The site on large ribosomal subunit protein eL18 posed a problem of mixed chemistry: a binder had to fit helices rich in acidic side chains, interspersed with arginines, prolines and leucines, along with the loops beside them.

Target sequence: MSSKTNPRLNDLIAELKSTSRETDADVWQDIADRLEKPRRTHAEVNLGRIERYAREEETVVVPGKVLGSGALQKNVTVAAVDFSSSAETKIDQVGETVPLEHVLEENPDGANVRVIR

Starting nanobody (VHH): ELQLVESGGGLVQAGGSLTVSCAASGFTLEYYLVGWSRQAPGKERELVAYIIFRGRTYYEDTVKGRFTISRDNAKNTLYLQMNSLKPEDTAMYYCARIKGYYSDSYYWGQGTQVTVSG

A model of the two together, with the target as the first chain:
């Protein structure tokens, strides 16, 4: 059900599904299924929530947009569909922001990945 | 301090070739989804090609087989090799860092003009 006008998101969804099949990691299929739904149902996650649930040096995946409310002091890698400018700035001060494809290529079996939604 | 600086545009005859380049600073180009867009006069900007950190590439259908995107990670530079150029390829070509997957999530350079005559 990926009839979106954004072909790059459709390519990401296909990559998530392909990676899930290759590695038997269900996490990527679960994220793909969520992203196939209308955008209004995608996650919107503030930094405060990431700070609460993430652990130091984990890779955090958000199936949606990361927003800049709250503080983040943990050193985490955050991958998402999108970031607000303030979120990107704050994360990069203590950790790093990366595109979702980066995580698929670095952690394809889902090791050390935490999904926050 | 994120900067994307395009160069290499110019006038070229139909059927010819041209390579444009984009020097990136303020981020490590290899870690991001990066690409090229173009805007012809009176038209909307359109995505031409993009590349991810493993070097996998994606192309808009109208340029497939004619254009090649590549990057040099040591120089932090993105390239677009354009072959078999047609007058309809005339446009301002913009380097982009694609920040996210929603349509308004780009950082853009200033562009470099490509004009195809004949």
């Amino acid at each position: 059900m990926s009839s979106k006008t954004n072909p790059r998101l459709n390519d990401l969804i296909a990559e998530l599904k392909s990676t899930s099949r290759e590695t038997d990691a269900d996490v990527w299929q679960d994220i793909a299924d969520r992203l196939e739904k209308p955008r209004r149902t995608h996650a919107e996650v503030n930094l405060g929530r990431i700070e609460r649930y993430a652990r130091e040096e984990e890779t955090v995946v958000v199936p949606g947009k990361v927003l800049g409310s709250g503080a983040l002091q943990k050193n985490v890698t955050v991958a998402a569909v999108d970031f607000s400018s303030s979120a990107e700035t704050k994360i990069d001060q203590v950790g790093e922001t990366v595109p979702l494809e980066h995580v698929l290529e670095e952690n394809p079996d889902g090791a050390n990945v935490r999904v926050i939604r | 301090e994120l900067q994307l600086v395009e160069s290499g545009g110019g006038l070229v005859q139909a059927g010819g070739s041209l390579t444009v380049s984009c020097a990136a600073s303020g981020f490590t180009l290899e870690y991001y989804l990066v690409g090229w867009s173009r805007q012809a006069p009176g038209k909307e900007r359109e995505l031409v090609a993009y590349i991810i950190f493993r070097g996998r590439t994606y192309y808009e259908d109208t340029v497939k087989g004619r254009f090649t995107i590549s990057r040099d990670n040591a120089k932090n530079t993105l390239y677009l090799q354009m072959n078999s150029l047609k007058p309809e390829d005339t446009a301002m070509y913009y380097c982009a860092r694609i920040k996210g997957y929603y349509s308004d999530s780009y950082y853009w350079g200033q562009g470099t003009q490509v004009t195809v005559s004949g």

All structures and changes in binding described here were computed predictions, not experimental observations. Residues are numbered sequentially along each chain, not by an antibody scheme. Each design made one mutation in the parent, meaning the best nanobody up to that point.

The first design changed glutamate 30 to arginine in CDR1, where the glutamate had no stable contact with the target. It ranked far better and became the parent. Arg30 formed a salt bridge with target Glu105, while binder Tyr31 gained contacts with target Glu105 and Glu106. Removing a negative charge near these glutamates probably relieved repulsion, an effect this design alone could not separate from the salt bridge.

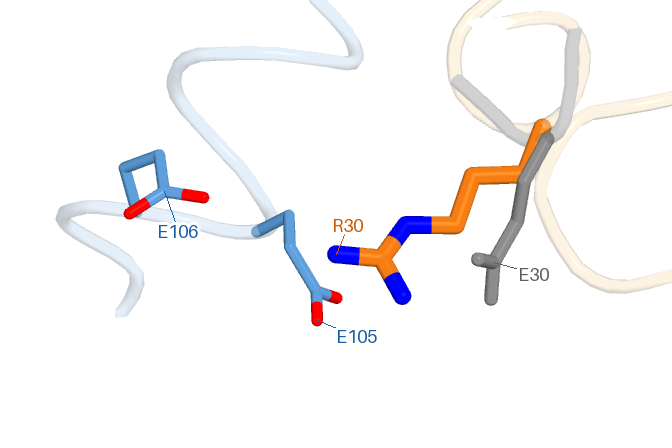
Glutamate 30 (gray, old binder overlaid on the new pose) to arginine (orange), with target Glu105 and Glu106 (blue). In every panel, a dashed line is a polar contact in that particular model; the text counts only contacts that most of the models share.

In CDR3, isoleucine 98 to phenylalanine replaced a side chain resting against target Arg8. Predicted affinity decreased sharply. The ring still met Arg8, but binder Phe53 lost its contacts with target Glu15, and binder Tyr31 its hydrogen bond to target Glu106. The extra bulk may have disturbed the seating of the other loops.

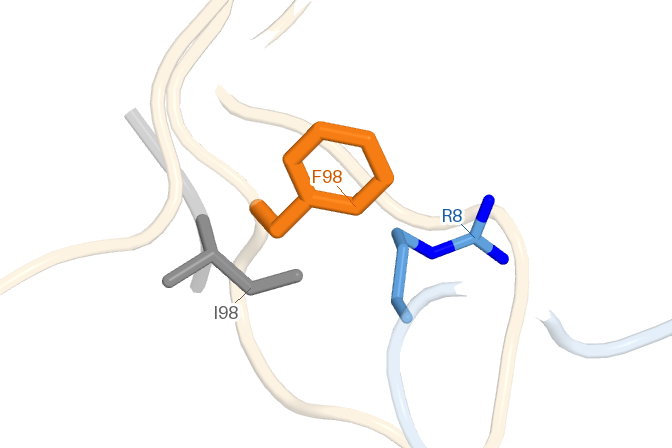
Isoleucine 98 to phenylalanine, beside target Arg8.

Lysine 99 to tyrosine altered a CDR3 residue that only grazed target Asp82 and Ser85. The design underperformed badly in silico. It could not be placed on the target with confidence, so any cause, such as losing a positive charge near Asp82, remained a guess.

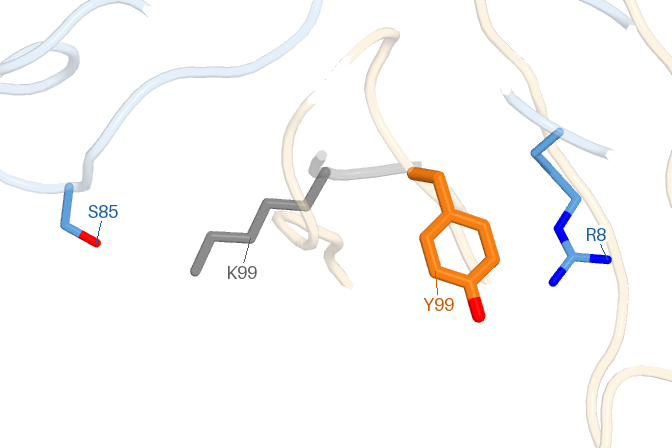
Lysine 99 to tyrosine, overlaid on the parent's pose, with target Arg8 and Ser85.

Arginine 30 to glutamine put a neutral amide in place of the salt-bridge partner of target Glu105. The ranking was essentially unchanged, and the parent kept its arginine. Gln30 made only glancing contact with Glu105, which suggested that the earlier gain owed more to removing the glutamate than to forming an ion pair.

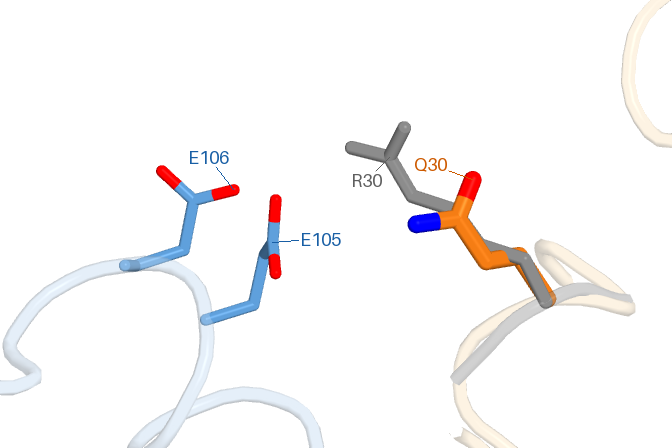
Arginine 30 to glutamine, near target Glu105 and Glu106.

Arginine 30 to tyrosine exchanged the same salt-bridging residue for an aromatic one. This design outperformed the parent in silico and replaced it. Tyr30 both lay against target Glu105 and hydrogen-bonded to it. The pose shifted: binder Tyr31 gained contacts with target Arg8, Pro99 and Glu101 but lost its bond to Glu106, and binder Tyr50 let go of target Arg8 and Asp11. The benefit may have come from the ring's packing, the new seating, or both.

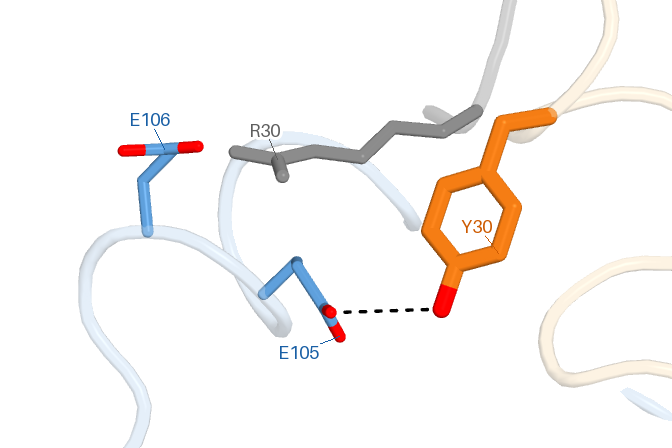
Arginine 30 to tyrosine, near target Glu105 and Glu106.

Tyrosine 32 to serine removed a CDR1 ring that sat against target Arg8 and Pro99. By the model, the result was much less likely to bind. Serine lost Pro99 and scarcely reached Arg8, so a small hydroxyl side chain apparently could not replace the ring's surface.

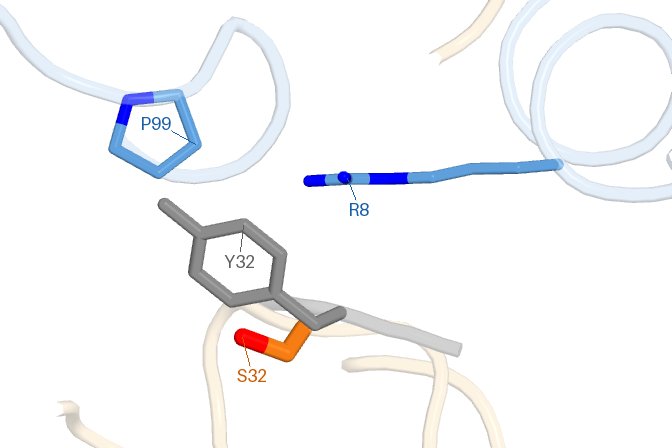
Tyrosine 32 to serine, with target Arg8 and Pro99.

Tyrosine 31 to alanine shortened a residue that contacted target Pro99, Glu101, His102 and Glu105 and made a backbone hydrogen bond to Arg8. It ranked far worse. No reliable pose emerged, plausibly because a methyl group could not cover the patch that the ring had spanned.

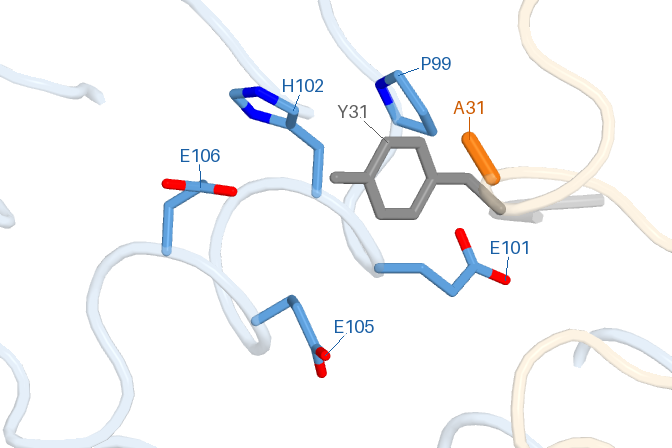
Tyrosine 31 to alanine, overlaid on the parent's pose, with target Pro99, Glu101, His102 and Glu105.

Tyrosine 102 to tryptophan enlarged a CDR3 ring lying among target Arg39, His42, Val81 and Asp82, with a hydrogen bond to His42. Predicted affinity held about level, and the tyrosine stayed. Tryptophan kept the first three contacts but lacked Asp82 and the hydrogen bond, which were either dispensable or offset by its broader ring.

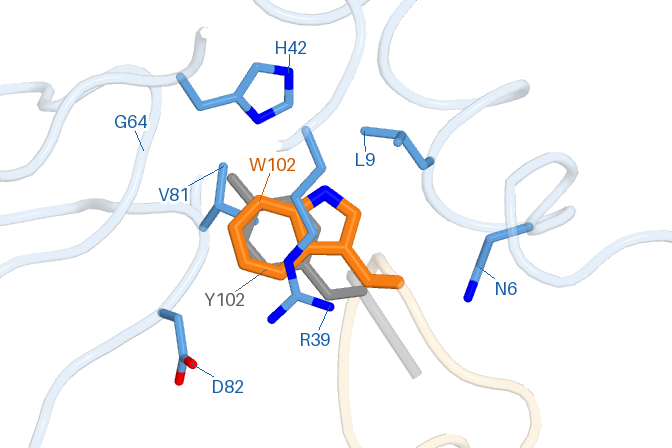
Tyrosine 102 to tryptophan, among target Arg39, His42, Val81 and Asp82.

Tyrosine 32 to phenylalanine took just the hydroxyl from the ring touching target Arg8 and Pro99. The design was comparable by the score and was not carried forward. Both contacts survived. Together with the serine result, this pointed to the ring as the useful part of the side chain.

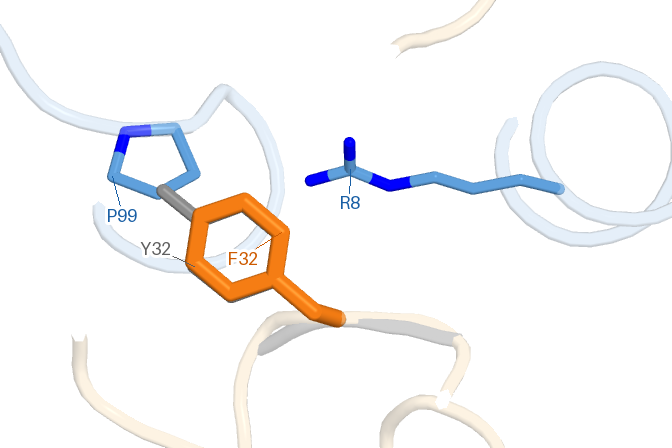
Tyrosine 32 to phenylalanine, with target Arg8 and Pro99.

Tyrosine 101 to glycine deleted a CDR3 side chain nestled among target Arg8, Leu9, Leu12, Val81, Leu100 and Glu101, with hydrogen bonds to Arg8, Glu101 and the Leu100 backbone. Predicted affinity decreased. Glycine kept a backbone hydrogen bond to target Asn6 and added others to Val81 and Asp82, which may have partly compensated for the lost hydrophobic packing.

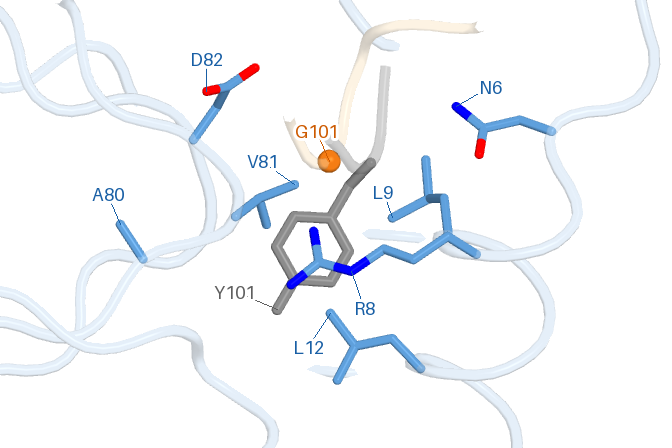
Tyrosine 101 to glycine, with target Asn6, Arg8, Leu9, Leu12, Val81 and Asp82.

Tyrosine 31 to glutamine offered a flexible polar side chain in place of the ring spanning target Pro99, Glu101, His102 and Glu105. It was far inferior by the score. The nanobody shifted, leaving Gln31 brushing target Asp92. CDR3 gained polar contacts, but binder Tyr30 lost target Glu105 and binder Tyr32 lost target Arg8, suggesting that Tyr31 had held its neighbors in place.

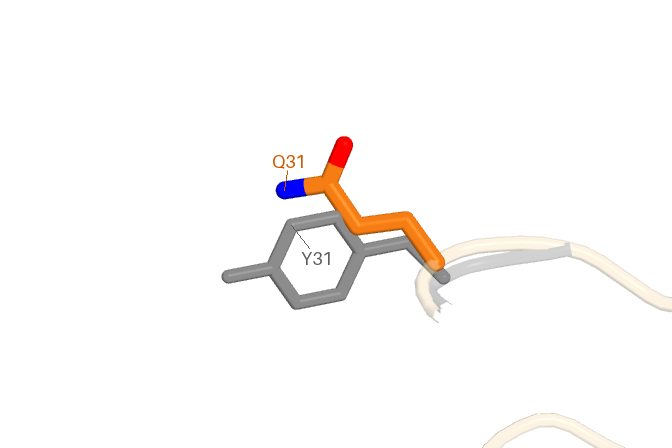
Tyrosine 31 to glutamine, with the old binder overlaid on the new pose and no target residue near enough to draw.

In CDR2, isoleucine 52 to arginine brought a positive charge to a position packed against target Asp11. The model made this design much less likely to bind. Its placement was too uncertain to read contacts from. Although the charges were complementary, arginine may have been too long for the space.

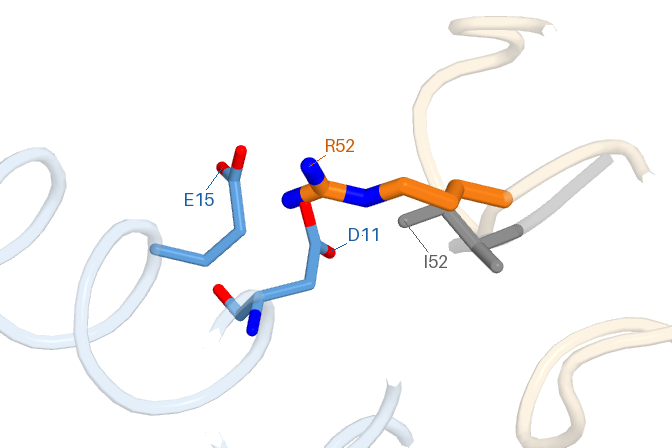
Isoleucine 52 to arginine, overlaid on the parent's pose, with target Asp11 and Glu15.

Tyrosine 106 to glutamate changed a CDR3 residue with no persistent target contact. Predicted affinity decreased greatly. The glutamate merely skimmed target Met1, and the contacts did not explain the loss.

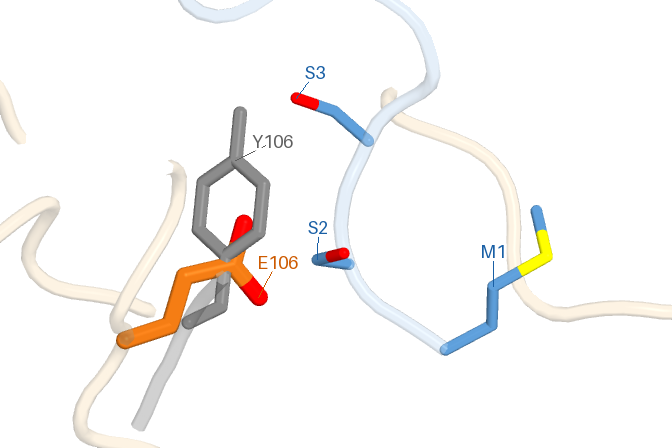
Tyrosine 106 to glutamate, near target Met1, Ser2 and Ser3.

Glycine 100 to tyrosine added a side chain where the CDR3 backbone hydrogen-bonded to target Asn6. The design ranked far worse, even though that bond remained and the ring gained contact with target Asp82. The contacts gave no clear reason, but the loop may have needed a backbone shape that glycine adopts more easily.

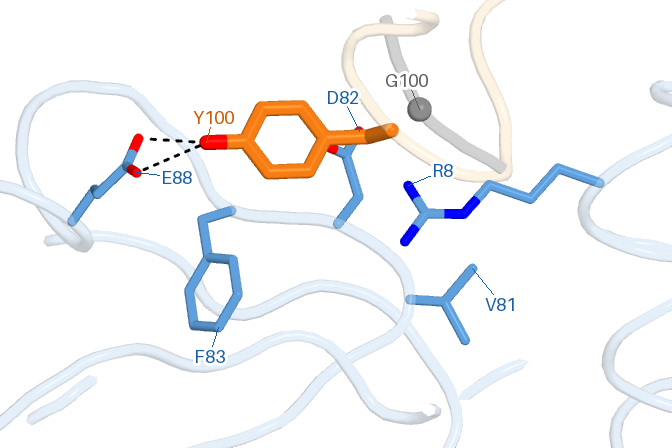
Glycine 100 to tyrosine, with target Arg8, Val81, Asp82, Phe83 and Glu88.

Phenylalanine 53 to leucine substituted a smaller hydrophobic group for a CDR2 ring touching target Glu15, Glu101 and Glu105. It underperformed the parent by a wide margin in silico. Leucine retained Glu101 and Glu105 but missed Glu15, and binder Gly100 lost its bond to target Asn6. Bridging the two target helices probably required the ring's reach.

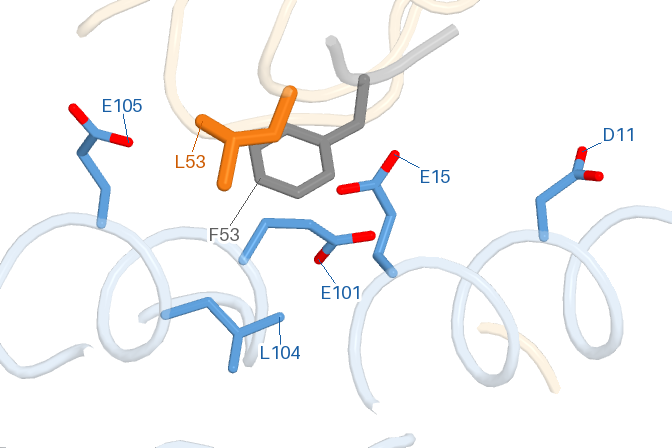
Phenylalanine 53 to leucine, with target Glu15, Glu101 and Glu105.

Aspartate 104 to tyrosine replaced a CDR3 residue in faint contact with target Thr5 and Asn6. By the model, it was about as likely to bind, and the parent stood. The tyrosine lay along target Lys4, Thr5 and Asn6 and hydrogen-bonded to the Lys4 backbone. These contacts may have been worth little because chain ends are often mobile.

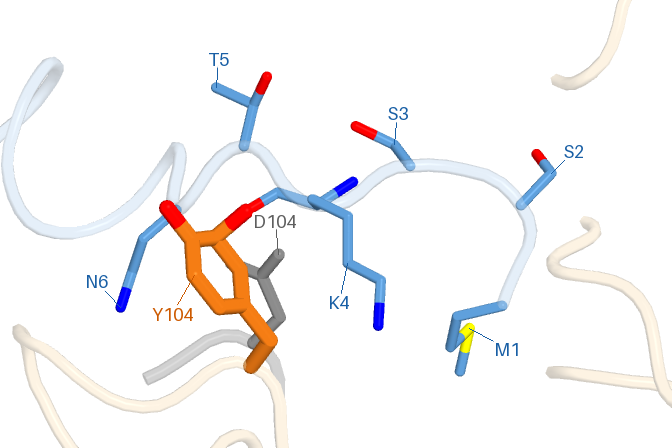
Aspartate 104 to tyrosine, beside target Met1 through Asn6.

Aspartate 104 to proline changed that same residue at the edge of target Thr5 and Asn6. This design was inferior by the score. Proline made only light contact with target Lys4 and Asn6. Since tyrosine had removed the charge without penalty, proline's constraint on the backbone was the likelier cause.

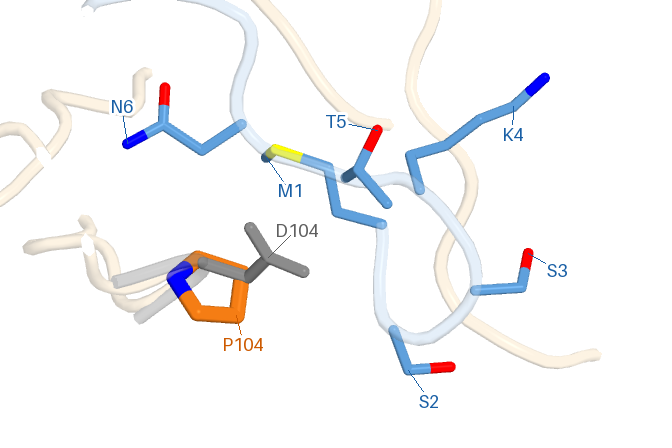
Aspartate 104 to proline, beside target Met1 through Asn6.

Tyrosine 31 to arginine placed a cation where the ring had covered target Pro99, Glu101, His102 and Glu105. There was a large decrease in predicted affinity. In a shifted pose, Arg31 paired with target Glu96, while binder Tyr30 and Tyr32 lost target Glu105 and Arg8, respectively. Charge seemed a poor substitute for the ring's fit.

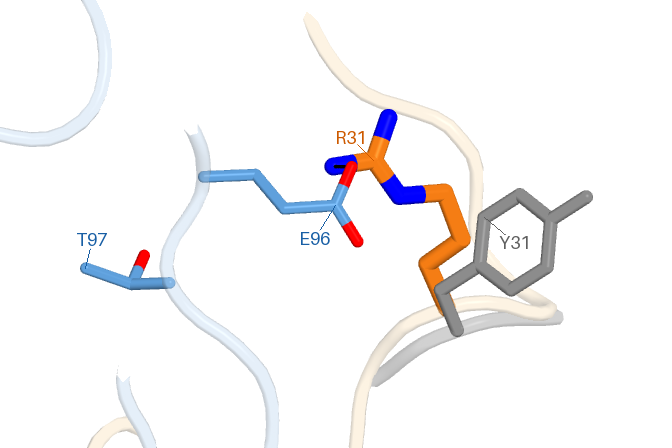
Tyrosine 31 to arginine, with the old binder overlaid on the new pose, near target Glu96 and Thr97.

Tyrosine 31 to threonine presented a short, branched alcohol to the same patch around target Pro99 and His102. It ranked far worse than the parent. The pose moved, Thr31 hardly reached Pro99, and binder Tyr32, Leu33 and Ile52 lost packing contacts. New contacts from binder Tyr50 and Arg97 apparently could not make up for the missing ring.

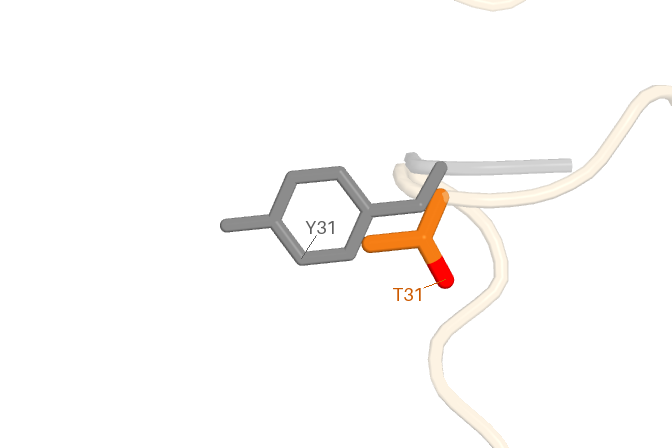
Tyrosine 31 to threonine, with the old binder overlaid on the new pose and no target residue near enough to draw.

The best design overall differed from the start by one mutation, glutamate 30 to tyrosine, reached by way of arginine. It ranked far better than the starting nanobody, and its interface was predicted with confidence.

Final sequence: ELQLVESGGGLVQAGGSLTVSCAASGFTLYYYLVGWSRQAPGKERELVAYIIFRGRTYYEDTVKGRFTISRDNAKNTLYLQMNSLKPEDTAMYYCARIKGYYSDSYYWGQGTQVTVSG

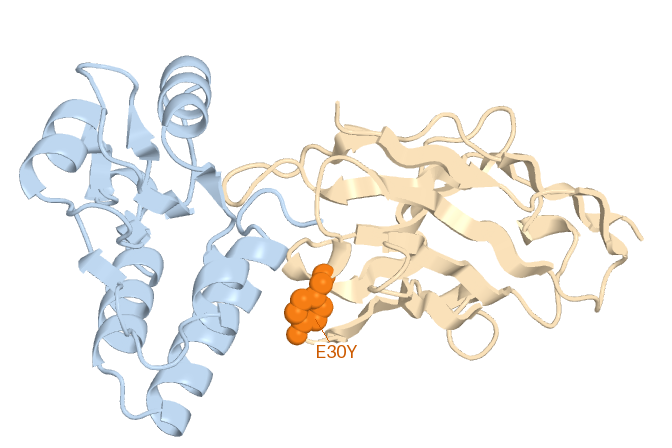
The final complex, with the target in pale blue, the binder in pale orange and the side chain from glutamate 30 to tyrosine as orange spheres.

The predictions favored aromatic packing on this target, even across its acidic surface. In CDR1, binder position 30 did best with tyrosine against target Glu105, position 31 accepted none of the replacements for its tyrosine, and position 32 needed a ring, with or without a hydroxyl, against target Arg8 and Pro99. In CDR2 they favored binder Ile52 beside target Asp11 and binder Phe53 between the helices. Binder Arg54 and Arg56 supplied salt bridges to the target's Asp11, Glu15 and Glu105, although neither was varied. In CDR3 they favored isoleucine at 98, glycine at 100, tyrosine at 101 among the target's leucines, and tyrosine or tryptophan at 102 by target His42.

The predictions argued against glutamate at binder positions 30 and 106, aromatic bulk at 98 to 100, proline at 104, and trading the packed side chains at 31 or 52 for arginine simply because a target carboxylate lay nearby.